# Editing a helical minibinder against a bacterial VOC domain protein

The surface this binder covers is formed by two helices and the neighbouring strands and loops of a bacterial VOC domain-containing protein. Much of it consists of alanine, glycine, valine and proline, with a few charged side chains among them.

Target sequence: MNRLDLVTLVVPDYDEALAFYVGVLGFVTCEDAPLGDGKRWVVVEPPDGGCGLLLARAANAAQRARVGDQTGGRVGFFLRTRDFAPEHARLTAAGVHFEEEPREEPYGTVAVFADPFGNRWDLIERDAP

Starting minibinder, 82 residues: MDYKKEFDKYEPNLSEEEIKKLEELIKTRLEKKGESKEQALKVHYLAMQYYLKKIKSGKATEADKKAFEQIVAMGKIALKLQ

Predicted complex (target, then binder):
Amino acid sequence: MNRLDLVTLVVPDYDEALAFYVGVLGFVTCEDAPLGDGKRWVVVEPPDGGCGLLLARAANAAQRARVGDQTGGRVGFFLRTRDFAPEHARLTAAGVHFEEEPREEPYGTVAVFADPFGNRWDLIERDAP
Amino acid sequence: MDYKKEFDKYEPNLSEEEIKKLEELIKTRLEKKGESKEQALKVHYLAMQYYLKKIKSGKATEADKKAFEQIVAMGKIALKLQ
């Protein structure tokens, strides 16, 4: 069985990104190892698992232009939660910018938030089973 | 590094309910992902220093100040857990 292991997220700085994804979103640092020339292999993931994020520091102007814009403005990431209201409240209290009020959809409860780099995320609690 | 001394410099203004949610989060990270107490302390210390630099320079937004409060609280929680 195949699974998607990592998705690359281009960031302006490793430690700035870690401060938000770990310190604010509550992700765990799975790996942080030197690769030489100031490059690092940095992987984070939600505490309950799933797909990991490879935090890749932009190395040139073209990559820096893509920080926050990997999807041309579409929601690029979907953070599933077991308890939408408590998690939404926690993130709001920690300063996360939600672009909308929570919505009830046929599949569950959702609200879009932006991270400090401009990436758009769905916080989502699915109605399941 | 004396993480207790560093985190004790600040007293986050969070409710009991907010603290309880953060305790659950940190406990999950330490239990399910195998993150050591030392790793959690180090990461939150570095995050705290990042936001503190913005605050001291006058460049912090209100969102940055809220993030700082949560990060300090999470560090203090990690200190207490065994």

Every structure and binding outcome here is predicted from a modelled interface, not measured.

Binder helix 2 lies against the target's Val28 and its stretch from Glu45 to Asp48. Helix 3 covers target Glu16, Ala19 and Val22, and helix 4 reaches target Gly23 and Ala93 to Gly95. Each variant is made from, and compared with, the best design so far, called the working design. Residues belong to the binder unless marked as the target's.

## K66A and M74Q

Predicted affinity after K66A and M74Q is sharply reduced. Lys66 rests on target Ala93, Ala94 and Gly95, a surface alanine would cover less well, while Met74 only grazes target Gly23. The variant has no reliable pose, and this pair alone cannot show which edit does the damage.

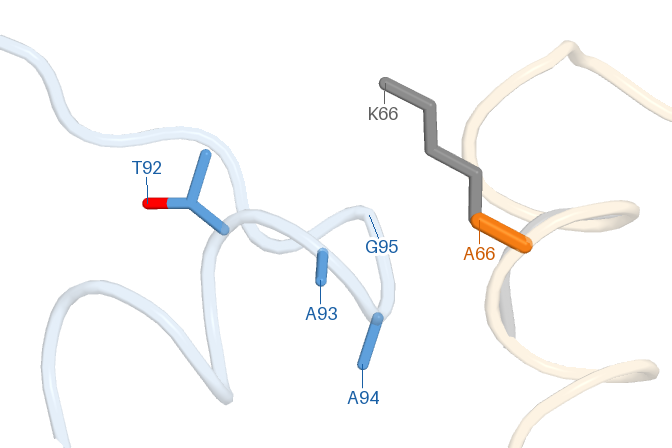
K66A overlaid on the earlier pose, with the old side chain gray, the new one orange and target Thr92 to Gly95 blue. Throughout, dashed lines are the polar contacts of just the one model drawn; the description keeps to bonds found in a majority of the models.

## K32E and E35I

With K32E and E35I, the modelled interface is likely far worse than the working design's. Lys32 forms a salt bridge with target Asp48, although it also lies near target Arg82, and Glu35 touches target Val28 from a loop. Reversing the charge beside that aspartate may be the cost, but there is no dependable pose to check.

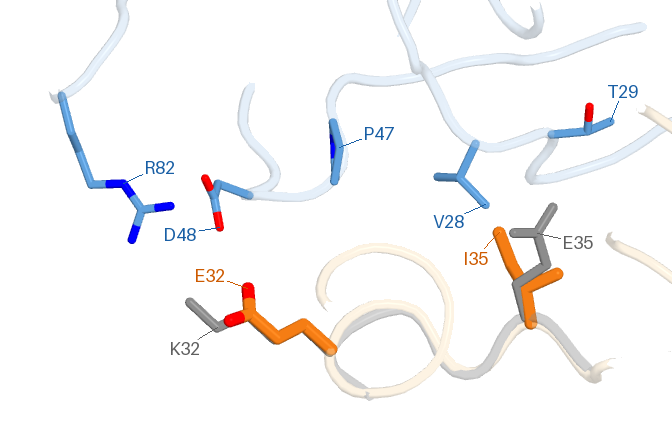
K32E and E35I overlaid on the earlier pose, near target Val28, Asp48 and Arg82.

## M74Q

Following M74Q alone, the target is expected to be bound far less well, and no clear pose emerges. This edit is therefore enough to produce a loss like the first variant's. The faint contact of Met74 with target Gly23 does not explain it.

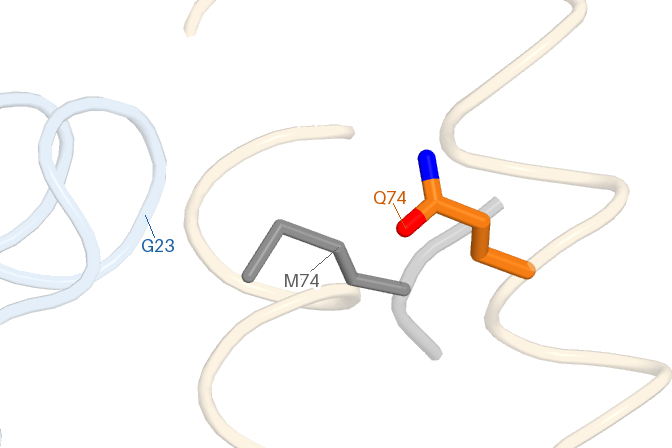
M74Q beside target Gly23.

## K66M and Q70H

With K66M and Q70H, the target is predicted to be held more tightly, and both edits enter the working design. Met66 covers target Ala93 to Gly95 as lysine did. Gln70 hydrogen-bonds to the target's Arg90 and the backbone of its Gly23 and Val24; His70 gives up those bonds and lies against target Arg90 and Ala94. An uncharged chain and a flat ring may suit this alanine-rich helix end, though neither edit is isolated.

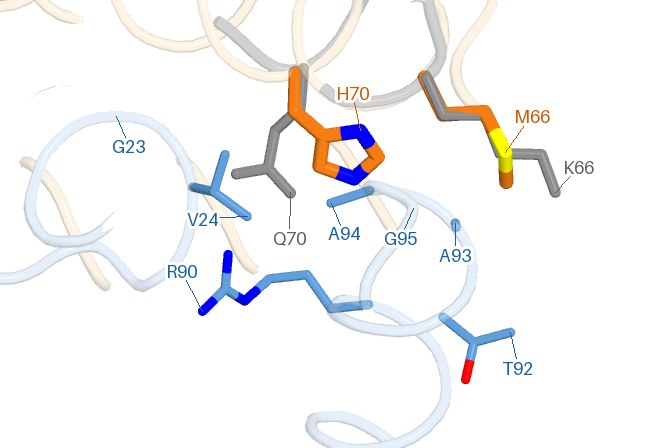
K66M and Q70H among target Gly23, Val24, Arg90 and Thr92 to Gly95.

## L25I and I71R

Computed affinity after L25I and I71R falls steeply, leaving no trustworthy pose. Leu25 only brushes target Pro47 and Arg90, whereas Ile71 sits on target Gly23. Arginine would bring a long, charged chain into nonpolar surroundings, a plausible cause, though L25I may contribute.

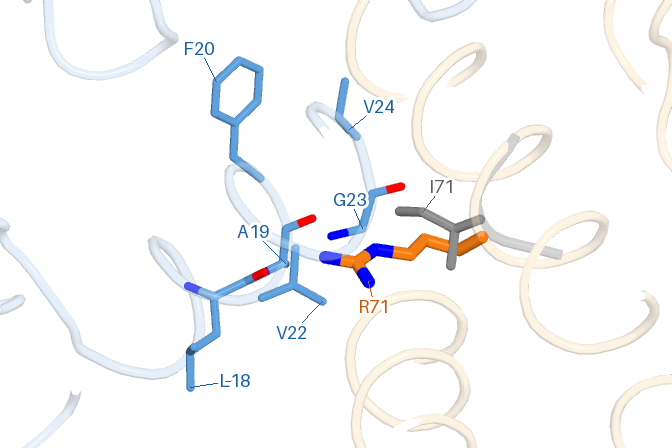
I71R overlaid on the earlier pose, near target Ala19, Phe20 and Val22 to Val24.

## Y50V

The modelled interface with Y50V is likely far better, and the edit is kept. Tyr50, on helix 3, hydrogen-bonds to target Glu16 and lies against it and target Ala19. Valine loses the bond, keeps both contacts and adds target Asp15. Leu46 also gains target Asp15, and Ile71 gains target Val24, which suggests that removing the bulky ring lets the helices settle closer.

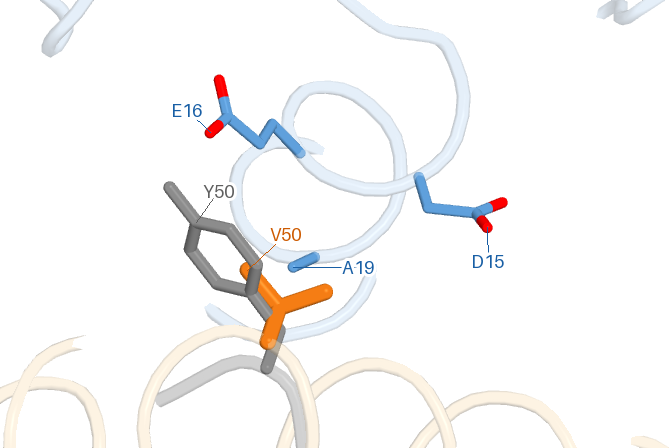
Y50V against target Asp15, Glu16 and Ala19.

## L25Q and A47L

Following L25Q and A47L, the target is predicted to be bound less well, and in a different pose. Leu25 contacts target Gly26 and Arg90, while Gln25 merely skims target Ala93. Ala47 sits on target Ala19, and Leu47 reaches target Phe20 as well. The extra bulk may displace helix 3, or the lost leucine may loosen helix 2.

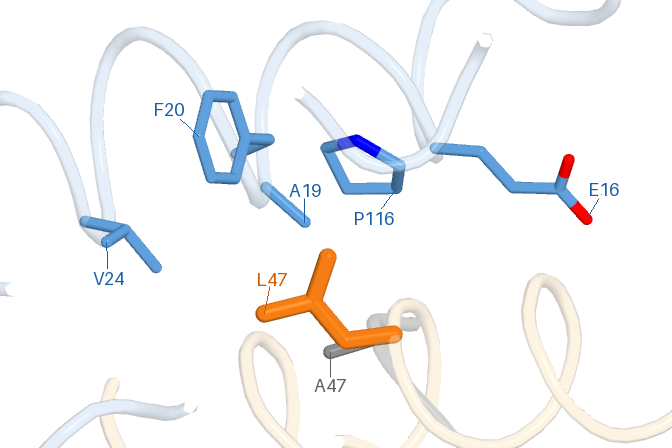
A47L near target Glu16, Ala19 and Phe20, with the old binder overlaid on the new pose.

## R29M

With R29M, the target is expected to be held about as tightly, so the working design stays. Arg29 lies on target Val28 and Pro47, and methionine on target Gly26 and Val28. Meanwhile Lys32 swaps its salt bridge from target Asp48 to target Glu45. The gains and losses appear to cancel.

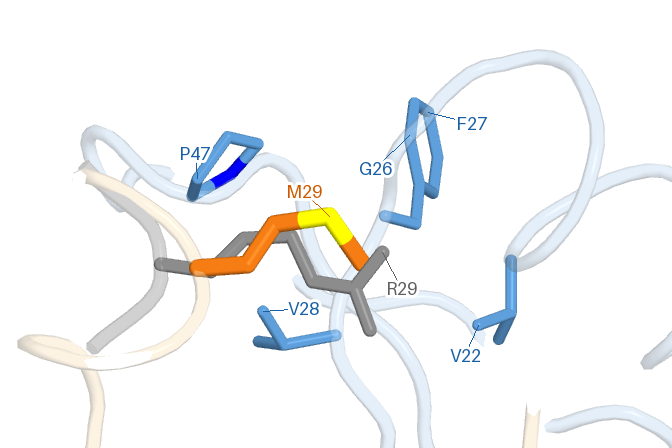
R29M near target Gly26, Val28 and Pro47.

## K33R and A47G

Predicted affinity after K33R and A47G is essentially unchanged, and neither is kept. Arg33 preserves lysine's salt bridge to target Glu45 and adds hydrogen bonds to the backbone of target Pro46 and Pro47. Gly47 nearly loses touch with target Ala19, and the salt bridges from Lys21 to target Glu87 and Lys32 to target Asp48 disappear, perhaps offsetting the new bonds.

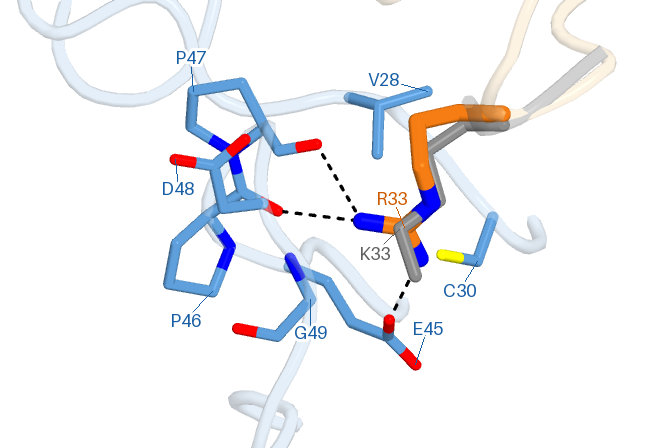
K33R beside target Val28 and Glu45 to Gly49.

## A47Y and K54N

With A47Y and K54N, the computed interface is likely much poorer, with no convincing pose. Lys54 has only a marginal contact with target Glu16, but Ala47 rests directly on target Ala19. A tyrosine ring probably lacks room there, echoing the leucine variant.

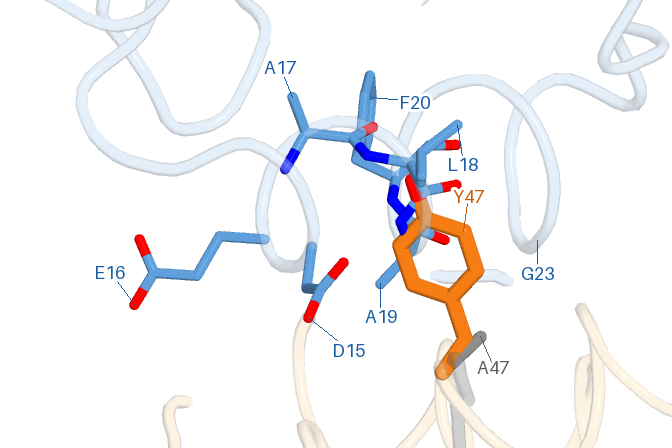
A47Y overlaid on the earlier pose, against target Asp15 to Phe20 and Gly23.

## K33P and A67L

Following K33P and A67L, predicted binding is far worse, and the binder cannot be placed reliably. Proline cannot make Lys33's salt bridge to target Glu45 and may distort helix 2. Ala67 shares a backbone hydrogen bond with target Ala94, a close approach that leucine could obstruct. Either might suffice.

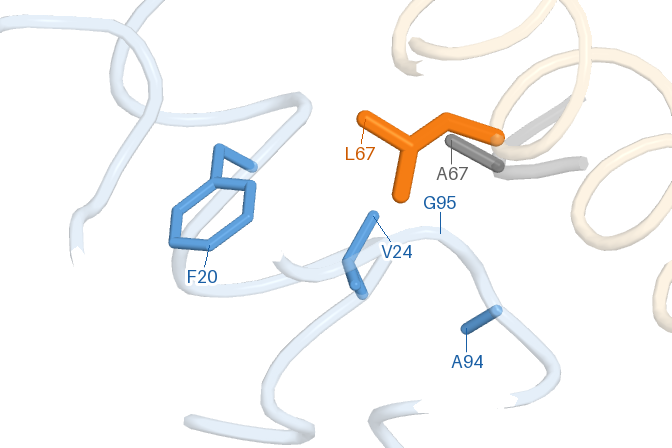
A67L near target Phe20, Val24, Ala94 and Gly95.

## E18Q and M74Q

With E18Q and M74Q, the target is predicted to be held more tightly, and both are carried forward. Position 18 hardly reaches target Ala93 before or after. Gln74 turns methionine's glancing contact into a hydrogen bond to the backbone of target Gly23. Leu46 gains target Leu18 and His70 gains target Ala93, while helix 2 loses contacts with target Glu87 and Arg90.

M74Q was very costly in the starting design. The intervening edits at 50, 66 and 70 may now position its amide to reach the backbone, although a contribution from E18Q cannot be excluded.

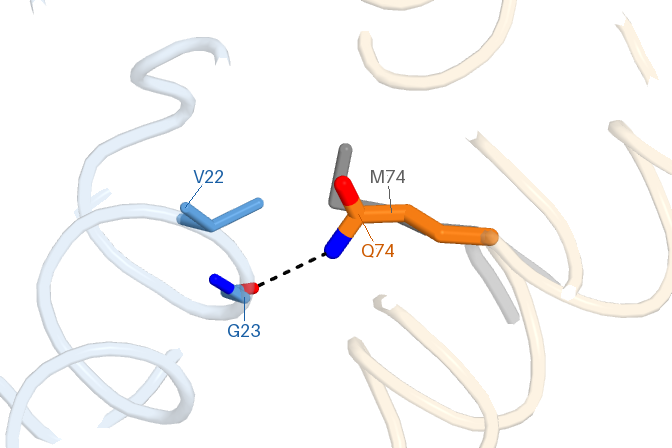
M74Q beside target Val22 and Gly23.

## R29H

Modelled affinity after R29H is about the same, so arginine stays. Histidine trades contact with target Pro47 for target Gly26 and Val28, and hydrogen-bonds to that glycine's backbone. Lys32 loses its bridge to target Asp48 and Leu46 leaves target Leu18, which may cancel the benefit.

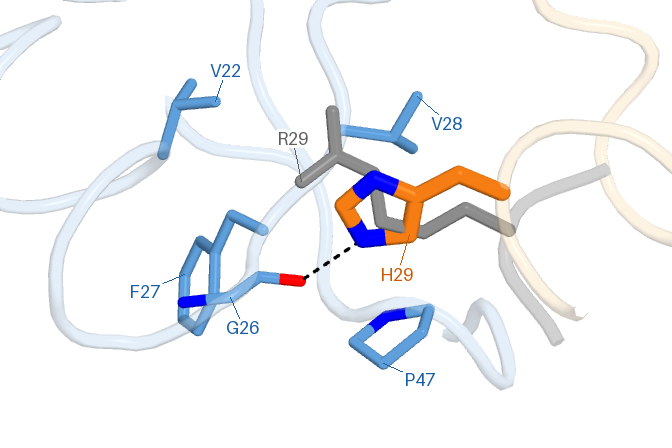
R29H near target Gly26, Val28 and Pro47.

## V50R and H70N

The predicted interface with V50R and H70N is likely far worse, with no settled pose. Arginine looks attractive beside target Asp15 and Glu16, but it restores bulk where valine outperformed tyrosine. Asparagine may also cover target Ala93 and Ala94 less well than His70 does.

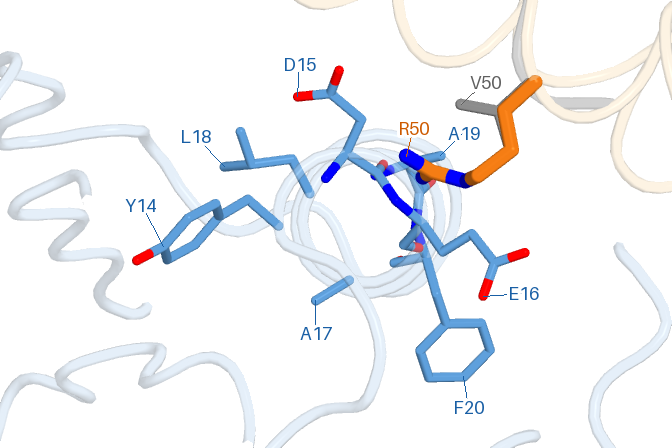
V50R overlaid on the earlier pose, against target Tyr14 to Phe20.

## K33R and M66K

Following K33R and M66K, the target is expected to be bound about equally well, and neither is adopted. Arg33 again keeps the bridge to target Glu45, adding a hydrogen bond to the backbone of target Pro46. Lys66 retains target Ala94 and Gly95 but loses target Ala93. Unless the edits offset each other, methionine is not essential at 66.

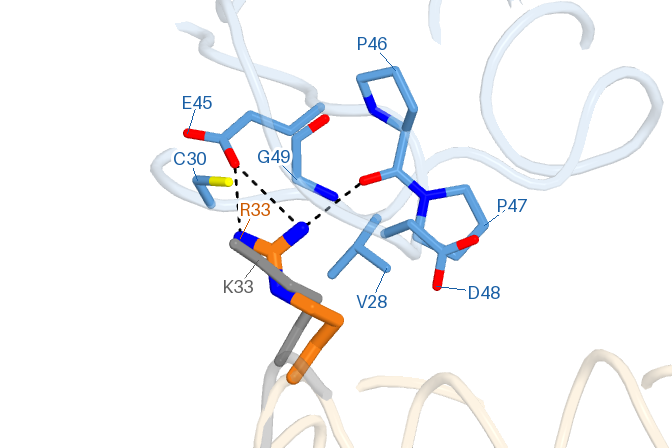
K33R with target Val28, Glu45, Pro46 and Pro47.

## Y51F and I71F

Computed affinity after Y51F and I71F is greatly reduced, and the pose becomes uncertain. Tyr51 rests on target Ala19 and Ile71 on target Gly23. The first edit removes only a hydroxyl, so crowding by the new ring at 71 seems the likelier cause, though it is not tested alone.

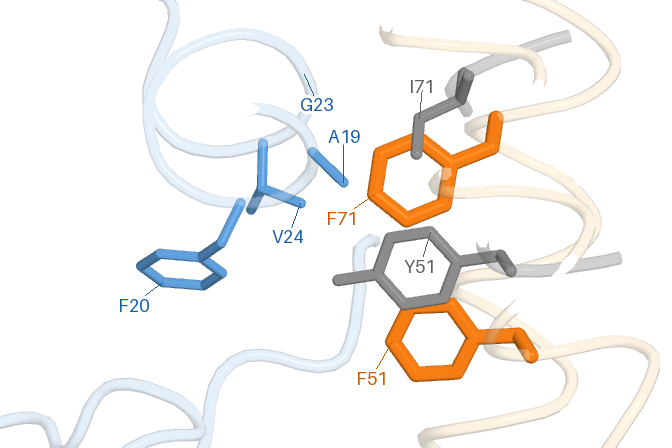
Y51F and I71F near target Ala19, Phe20, Gly23 and Val24.

## R29V and A47I

With R29V and A47I, the target is predicted to be held far more weakly. The binder changes pose: position 29 moves from target Pro47 to target Ala93, and position 47 from target Ala19 to target Phe20. Since 29 tolerates other replacements, bulk at 47 is again the suspect, although valine may also suit helix 2 poorly.

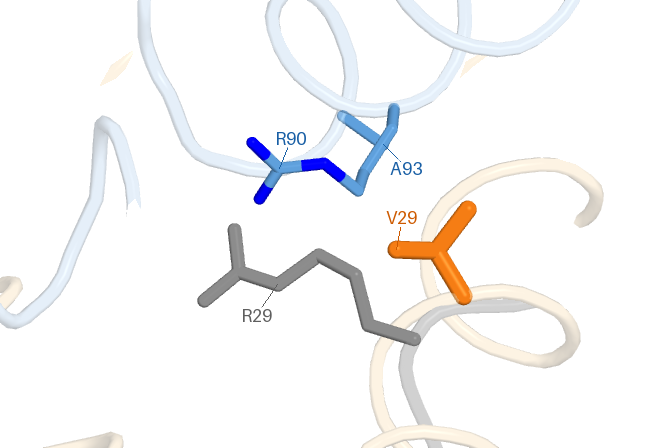
R29V near target Arg90 and Ala93, with the old binder overlaid on the new pose.

## What this target wants from a binder

The best design carries E18Q, Y50V, K66M, Q70H and M74Q, and is predicted to bind far better than the start.

Final sequence: MDYKKEFDKYEPNLSEEQIKKLEELIKTRLEKKGESKEQALKVHYLAMQVYLKKIKSGKATEADKMAFEHIVAQGKIALKLQ

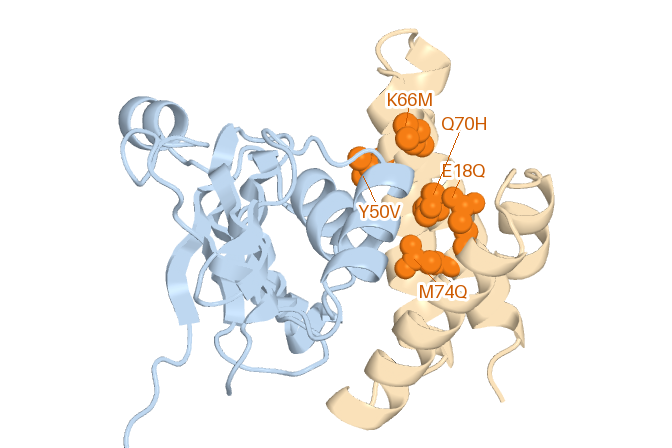
The final complex, with the target pale blue, the binder pale orange and side chains that differ from the start as orange spheres.

The predictions favor compact, nonpolar side chains against the target helix that runs from Asp15 to Val24. Valine at 50 is the clearest single gain, alongside Val43, Leu46, Ala47 and Ile71, with Tyr51 also in contact. Every variant with more bulk at 47 or 71 fares worse, although each carries a second edit.

On helix 4, they favor keeping Ala67 small for its backbone bond to target Ala94, with histidine at 70 and a long chain, methionine or lysine, at 66. Glutamine at 74 can bond to the backbone of target Gly23, but is favored only in the company of the other retained edits.

On helix 2, they favor positive charges at 32 and 33, facing target Asp48 and Glu45, while 29 accepts arginine, methionine or histidine. Extra hydrogen bonds here bring no net predicted gain. The changes they discourage are an acid at 32, proline at 33, and large side chains at 47, 50, 67 or 71, where the two proteins appear to need a close approach.